Substitutions in an antibody Fv against a GIY-YIG domain-containing protein

The target is a GIY-YIG domain-containing protein from Hyphomicrobiales.

Target sequence: MSNLPFRPYTSVSPPTILWHGQSGVRYPFELWPIGTVFRDHPGVYIFCKPAANGNWDAVYIGETKSFQSRLTDGLAQHHQWVSIVHCGASHLCVMHVPGGLTLRERIETDLRRHIKTPCNLQ

Starting Fv, with heavy (HC) and light (LC) chains each numbered sequentially: VH: QVQLQESGPGLVKPSETLSLTCTVSGGSLDYSILSWVRQPPGKGLEWIGYILSSGFAEYNPSLKSRLTISVDMSKSQFSLTLSSATAADTAVYYCARMELDEDGKETTYWGQGTLVTVSS VL: DIVMTQSPLSLPVTPGEPASISCRSSQSLLDSDGDNDLAWYLQKPGQSPQLLIYLGSNRASGVPDRFSGSGSGTDFTLKISRVEAEDVGVYYCMQYYDIPYTFGQGTRLEIK

Co-folded model of the target and the binder:
């Protein structure tokens, strides 16, 4: 069983996907299917879909103080949910980020400035 | 058990570079905020900056032009360099690691601190 | 920079009695999540700081429930319901609402 505090209640280790920010930083995200039950932990998330050559296209980039609240319990009420589904998102990338809103917002901004999400203009 | 230890020269000459390393044992650097904080003798705490294992960092603007924080994941270390040292940089330097425990509560680990004196 | 002002700066307390420390910020620390980006630290004599409270009112891992944080916006309070000898040290509030993160000047708690 995983001992990482943000991981879903499962023993399966997910793939890691690197997403680049405008700063040049490469952020490691865990890749999970949409519908995964997440724990109540804060961080940055990316809705994504498969692309060519085993790569992933980003659909929507956000942050939350609770993966459980935003991506599990409140998923259908996500303010962009209809657009996310229509753009073909099938997976979520999540990266745990402690330390409060300021850090999450700075990481989210860094990613949004580099990563194109043409289906959901951000 | 997670432990942090600062290392580096205790004496630095004015105009030279102050350089410190924090070695983390007993745990991964992943998903942690890795910080430097200093305390001039007999005075309060001053935040220097932080870095994530990814390399994302934020610095105190008062130090930013002279400051670099870096992380080496292969050695479980993160480091501080502060160029053009002056007497005002004399302080006890602490490294710290903040993470969430299994229940989602914040936990923080600190090194014991190391005094750096900037003097001729 | 956000200025953090603590009072009192010196706090002699009789063991077993309550203690209260005030921290005031020069601007609101209430973020858009509805959380106050304020922490309380204790630095015991000769030791490194240790986290007591984060986000204004949450106790850090392993911190006894005699410590509580309250307040919102610009006015914050740390309370110790029954002071013990091990609580001696300097208490700092710190804001992490905006860069640079800043500390209050400290409150020295001593047993009288």
């Amino acid at each position: 069983m995983s001992n990482l505090p943000f991981r879903p209640y499962t023993s399966v280790s997910p793939p890691t996907i690197l997403w680049h920010g405008q700063s040049g930083v490469r952020y490691p995200f865990e890749l999970w299917p949409i519908g995964t039950v997440f724990r109540d932990h804060p961080g940055v998330y990316i809705f994504c879909k498969p692309a060519a050559n085993g790569n992933w296209d980003a659909v929507y980039i956000g942050e939350t103080k609770s993966f459980q609240s935003r991506l599990t319990d409140g998923l259908a009420q996500h303010h962009q949910w209809v657009s996310i589904v229509h753009c073909g998102a099938s997976h979520l990338c999540v990266m745990h980020v402690p330390g409060g809103l300021t850090l999450r917002e700075r990481i989210e901004t860094d990613l949004r400035r580099h990563i194109k999400t043409p289906c959901n203009l951000q | 058990q997670v432990q942090l230890q600062e290392s580096g020269p205790g004496l630095v000459k004015p105009s030279e570079t102050l350089s410190l390393t924090c070695t983390v044992s007993g745990g991964s650097l992943d998903y942690s905020i890795l910080s430097w904080v200093r305390q001039p003798p007999g005075k309060g705490l001053e935040w220097i900056g932080y870095i994530l294992s990814s390399g994302f960092a934020e610095y105190n603007p008062s130090l930013k032009s002279r400051l670099t924080i870096s992380v080496d994941m292969s050695k479980s270390q993160f480091s501080l360099t502060l160029s053009s040292a002056t007497a005002a940089d004399t302080a006890v330097y602490y490294c710290a690691r903040m993470e969430l425990d299994e229940d989602g509560k914040e936990t923080t680990y600190w090194g014991q601190g190391t005094l750096v004196t900037v003097s001729s | 920079d956000i200025v953090m002002t603590q009072s009192p700066l010196s706090l002699p307390v009789t063991p077993g009695e309550p203690a209260s420390i005030s921290c005031r910020s020069s601007q609101s620390l209430l973020d858009s999540d509805g959380d106050n980006d304020l922490a309380w630290y204790l630095q015991k004599p000769g030791q490194s700081p240790q986290l007591l409270i984060y986000l204004g009112s949450n106790r850090a891992s392993g911190v006894p429930d005699r410590f509580s944080g309250s307040g919102s916006g610009t006015d914050f309070t740390l309370k110790i319901s029954r002071v013990e000898a091990e609580d001696v040290g300097v208490y700092y509030c710190m804001q992490y609402y905006d860069i640079p993160y800043t500390f209050g000047q400290g409150t020295r708690l001593e047993i009288k």

All structures and binding outcomes here are computed predictions, not measurements.

The first variant combines HC I33→M, HC M98→Q and LC Y101→N, which leave the Fv a far weaker predicted binder. In the starting design, HC I33 and HC M98 lie against target P98, HC I33 also meets target L103, and LC Y101 grazes target T102. The variant cannot be placed reliably on the target. Disturbed nonpolar packing is a possible cause, but no single substitution can be blamed.

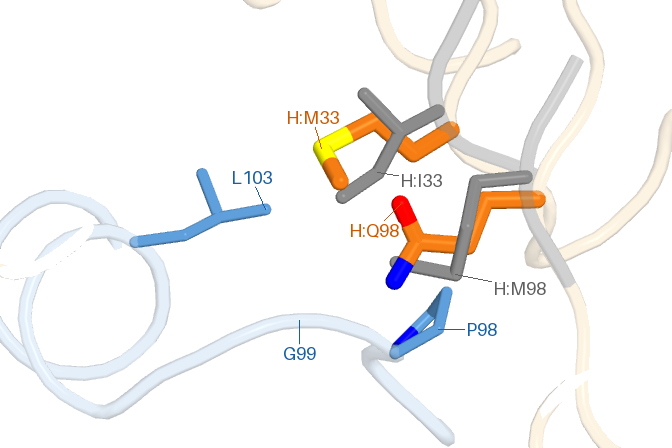
HC I33→M and HC M98→Q near target P98, G99 and L103, with old side chains gray, new ones orange and target residues blue. Dashes in these pictures mark polar contacts in a single prediction; some don't hold up in repeat predictions, and the text doesn't count them.

For the modelled complex, LC D98→Y is a strongly affinity-reducing change. The aspartate in CDR-L3 forms a salt bridge with target R106, whereas the tyrosine variant has no dependable binding geometry. Either the lost charge or the added bulk could be responsible.

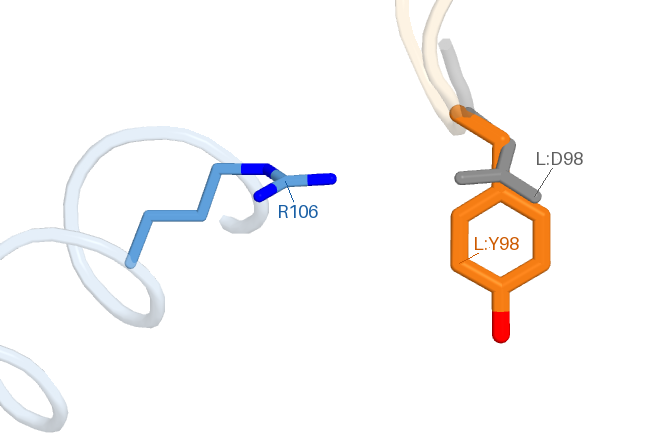
LC D98→Y beside target R106.

The HC F56→L variant shows improved predicted binding and becomes the best design so far. In CDR-H2, phenylalanine contacts target V25, Y27, L103, R106 and I107; leucine keeps V25, Y27 and R106. New hydrogen bonds join the HC A57 backbone to target R106, the HC G104 backbone to target H41, and HC E106 to the backbone of target G99. Meanwhile, LC D98 and LC I99 let go of target R106, so the LC salt bridge is dispensable here. The smaller side chain may let the HC loops settle more favorably.

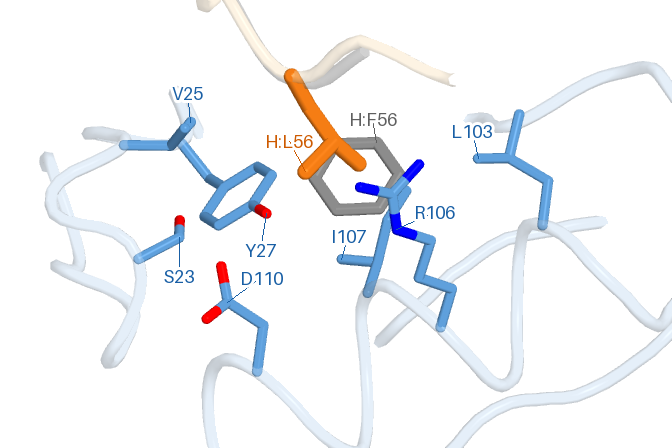
HC F56→L among target V25, Y27, L103, R106 and I107.

With HC G104→Y in place, the Fv is expected to bind far worse than the best design so far. Tyrosine rests against target R39, D40 and H41, but the glycine's backbone hydrogen bond disappears, as do the contacts of HC M98, HC E102 and HC E106 with target P98, R39 and G99, respectively. Glycine probably permits a CDR-H3 shape that tyrosine disrupts.

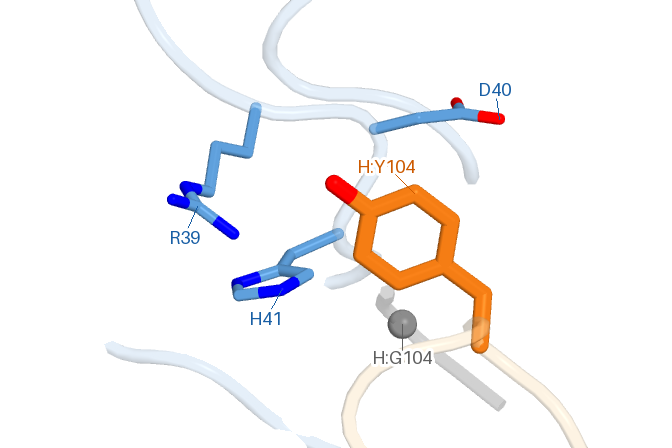
HC G104→Y beside target R39, D40 and H41.

HC L52→M leaves the Fv about as good a predicted binder and is not kept. Methionine retains leucine's contact with target L103 and also reaches I107, suggesting that either nonpolar side chain suits this helix face.

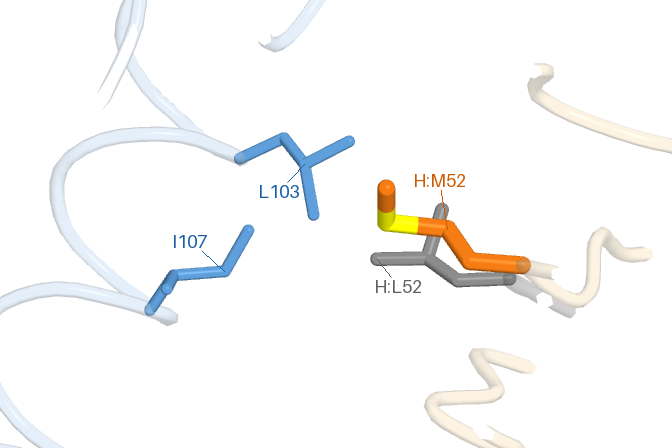
HC L52→M near target L103 and I107.

In the computed complex, HC I33→L is an affinity-enhancing change, and it is carried forward. This CDR-H1 residue keeps its contact with target L103 and gives up target P98. Moving the side chain's branch point may ease the fit, but the contacts alone do not explain the gain.

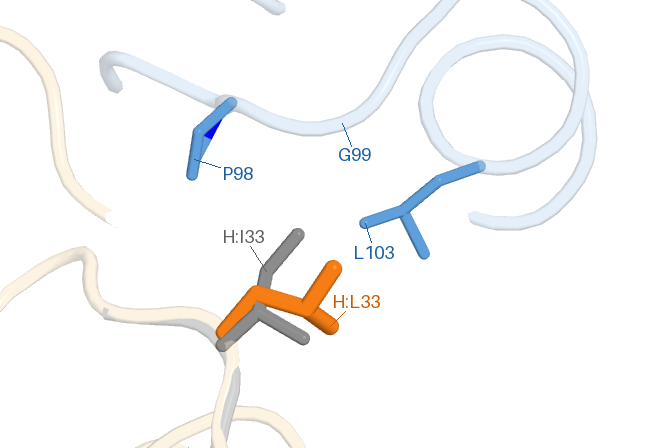
HC I33→L near target P98, G99 and L103.

The variant with HC Y31→H, HC L33→I and LC D33→F shows greatly reduced predicted binding and no trustworthy placement. Beforehand, HC Y31 touches target M95 and HC L33 touches target L103. LC D33, although close to the like-charged target E63, makes a salt bridge with target R104 and a backbone hydrogen bond to target K65. Phenylalanine probably suits that charged patch poorly, but its effect is mixed with those of the histidine and the return to isoleucine.

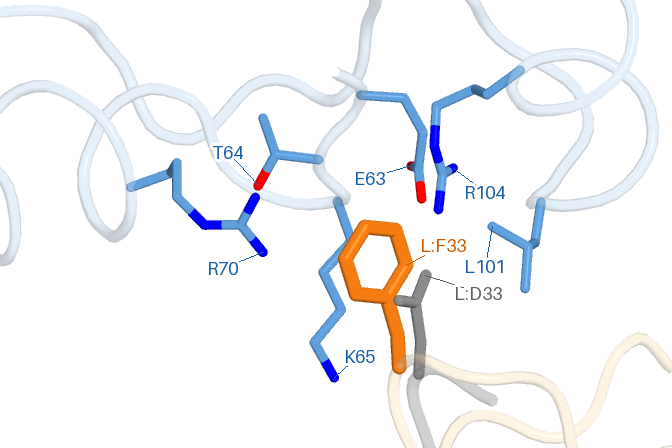
LC D33→F, laid onto the earlier design's pose, near target E63, K65, L101 and R104.

With HC L52→V, HC L56→S and HC E99→P in place, the Fv is expected to bind far worse. The leucines cover target V25, L103, R106 and I107 between them, while HC E99 only brushes target P98. The variant's own contacts are uncertain. Shorter side chains may leave the nonpolar surface uncovered, and proline may distort CDR-H3.

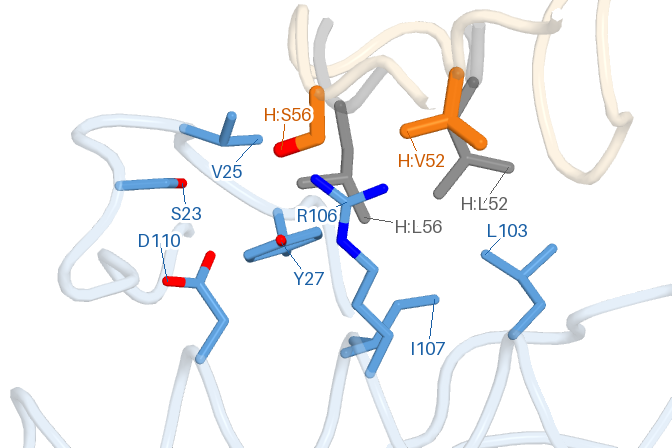
HC L56→S and HC L52→V, laid onto the earlier design's pose, near target V25, L103, R106 and I107.

HC L33→M, HC E99→Y and LC Y96→L together leave a much weaker predicted binder, with no well-defined position on the target. They alter residues that meet target L103, skim target P98, and lie over target G99 and G100, respectively. A flat ring at LC 96 may suit this glycine stretch better than leucine does, although the variant does not isolate that effect.

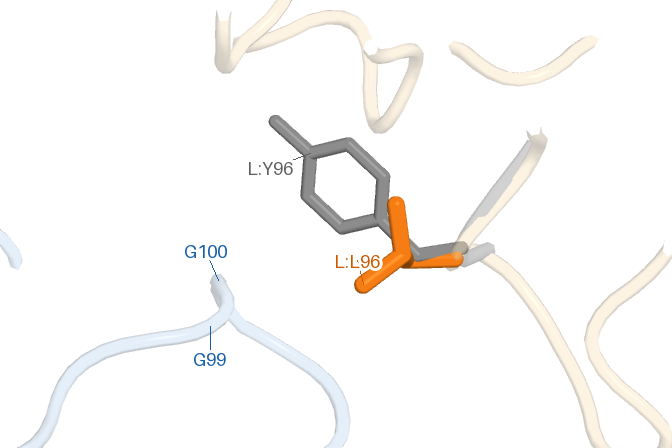
LC Y96→L beside target G99 and G100.

For the modelled complex, the combination of HC S54→A, HC E102→D and HC T107→I enhances affinity, and all three are kept. HC 54 remains at the fringe of the target strand V25 to P28, and HC 107 makes no lasting contact before or after. HC D102 keeps glutamate's backbone hydrogen bond to target H41, adds one to R39 and touches N3. The shorter acid may fit this loop better, but the gain belongs to the set.

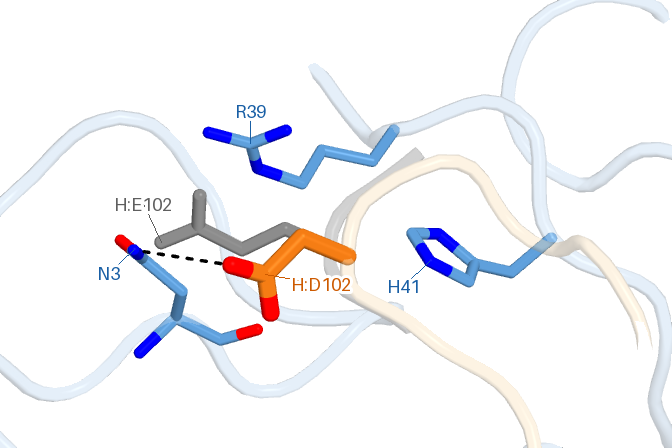
HC E102→D near target N3, R39 and H41.

The HC L52→W variant shows essentially unchanged predicted binding and is set aside. Leucine by now contacts target Y27 and I107. Tryptophan adds target M95, V97 and P98, and LC Y96 picks up target G100. The site appears to have room for a large ring, yet the extra contact brings no evident benefit.

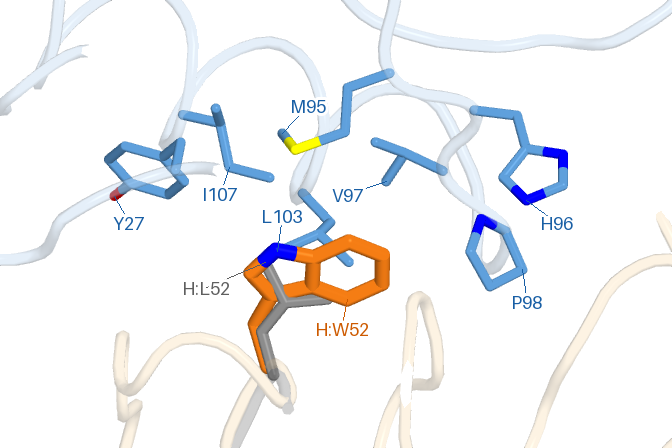
HC L52→W among target Y27, M95, V97, P98 and I107.

With HC Y31→F, HC A54→F and LC D35→Q in place, the Fv is predicted to bind far worse. HC F54 gains packing against target V25, Y27, P28 and M95, and HC M98 reaches target G99. However, HC 31 loses target F6, LC 35 loses its salt bridge with target K65, and HC E106 loses its hydrogen bond to target G99. The added packing seemingly cannot offset these losses, whose separate costs are unknown.

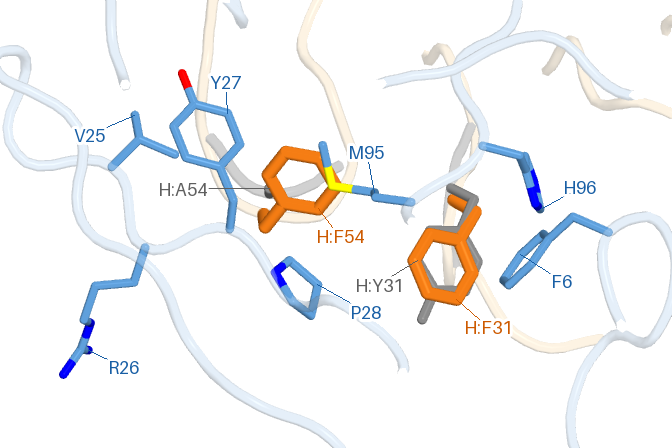
HC Y31→F and HC A54→F near target F6, V25, Y27, P28, M95 and H96.

HC L100→P leaves the Fv a weaker predicted binder. Leucine spans target P42, H96 and P98, while proline reaches only H96. The hydrogen bonds from HC D102 to target H41 and from HC E106 to target G99 also vanish, suggesting that proline both removes packing and shifts CDR-H3.

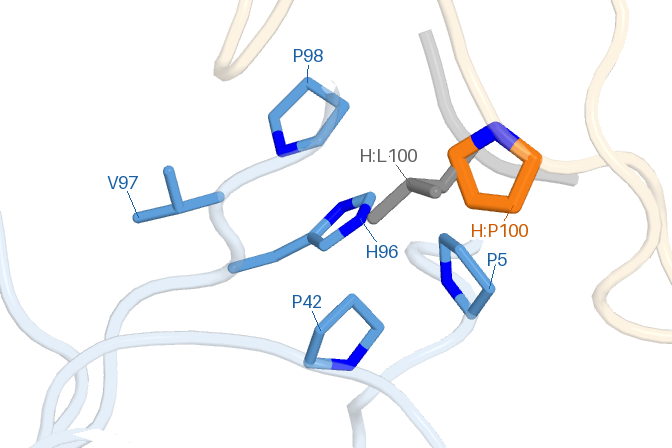
HC L100→P near target P42, H96 and P98.

In the computed complex, HC A57→Q is roughly affinity-neutral and is not adopted. Both residues bond to target R106 through the backbone, which probably explains why the side chain matters little.

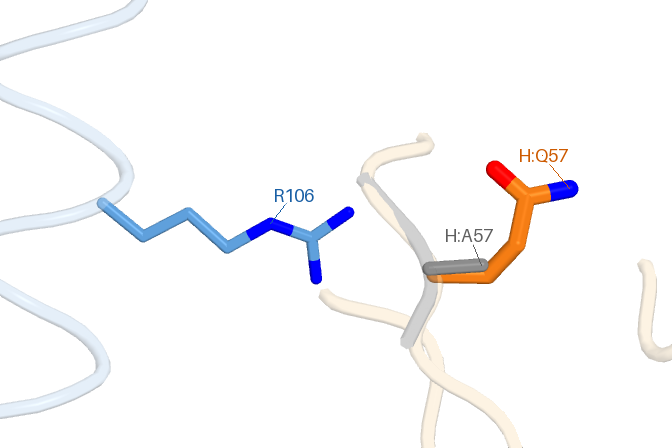
HC A57→Q beside target R106.

The variant with HC A54→S, HC L56→F and HC D102→E, which restores three starting residues, shows sharply reduced predicted binding. HC S54 meets target Y27, HC F56 spreads onto target Y27, L103 and I107, and LC D98 regains its salt bridge. However, HC E102 lacks the backbone bonds to target R39 and H41, HC L33 leaves target L103, and HC Y31 trades target P28 and M95 for a hydrogen bond to target E30. The result fits the earlier preference for leucine at HC 56, though all three substitutions may contribute.

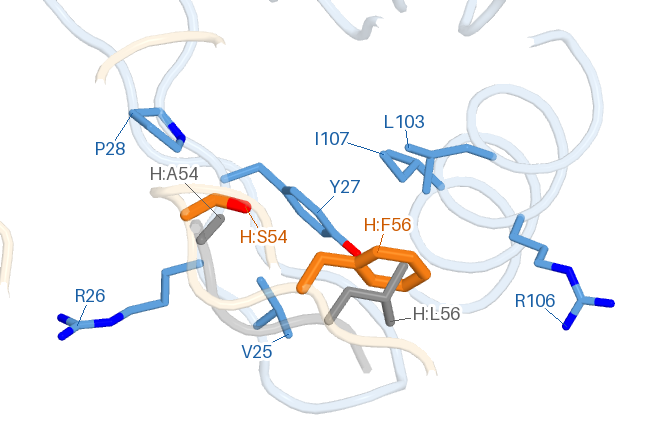
HC L56→F and HC A54→S near target V25, Y27, L103, R106 and I107.

The best design overall carries HC I33→L, HC S54→A, HC F56→L, HC E102→D and HC T107→I. It is predicted to bind far better than the starting Fv, with a confidently modelled interface.

Final sequence: VH: QVQLQESGPGLVKPSETLSLTCTVSGGSLDYSLLSWVRQPPGKGLEWIGYILSAGLAEYNPSLKSRLTISVDMSKSQFSLTLSSATAADTAVYYCARMELDDDGKEITYWGQGTLVTVSS VL: DIVMTQSPLSLPVTPGEPASISCRSSQSLLDSDGDNDLAWYLQKPGQSPQLLIYLGSNRASGVPDRFSGSGSGTDFTLKISRVEAEDVGVYYCMQYYDIPYTFGQGTRLEIK

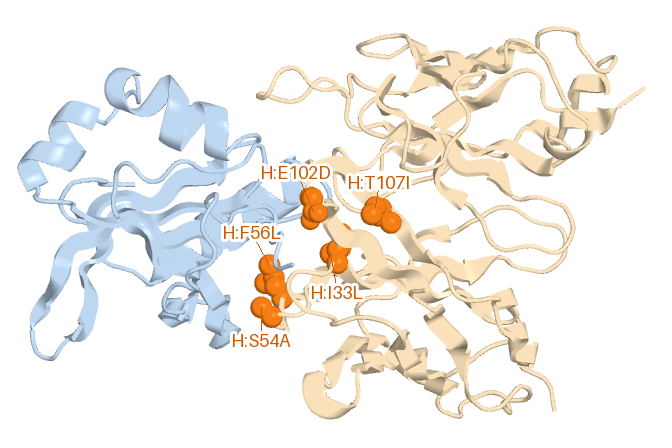
The whole final complex, with the target pale blue, the Fv pale orange and side chains that differ from the start as orange spheres.

Against this target, the predictions favor nonpolar side chains over target V25, Y27, L103 and I107. Leucine is preferred to isoleucine at HC 33 and to phenylalanine at HC 56, while HC 52 accepts leucine, methionine or tryptophan. HC Y50 adds to this patch, and HC Y31 covers target F6, P28, M95 and H96. In CDR-H3, the favored arrangement has HC M98 and HC L100 against target P98, glycine at HC 104, and hydrogen bonds to target R39, H41 and G99, possibly helped by aspartate at HC 102. Acids at HC 58, LC 33 and LC 35 pair with target R106, R104 and K65, respectively.

The predictions disfavor tyrosine at HC 104 or LC 98, proline at HC 100, and the tested combinations that remove a CDR-L1 acid or shrink the CDR-H2 leucines. They give little reason to enlarge a side chain merely to touch more of the target.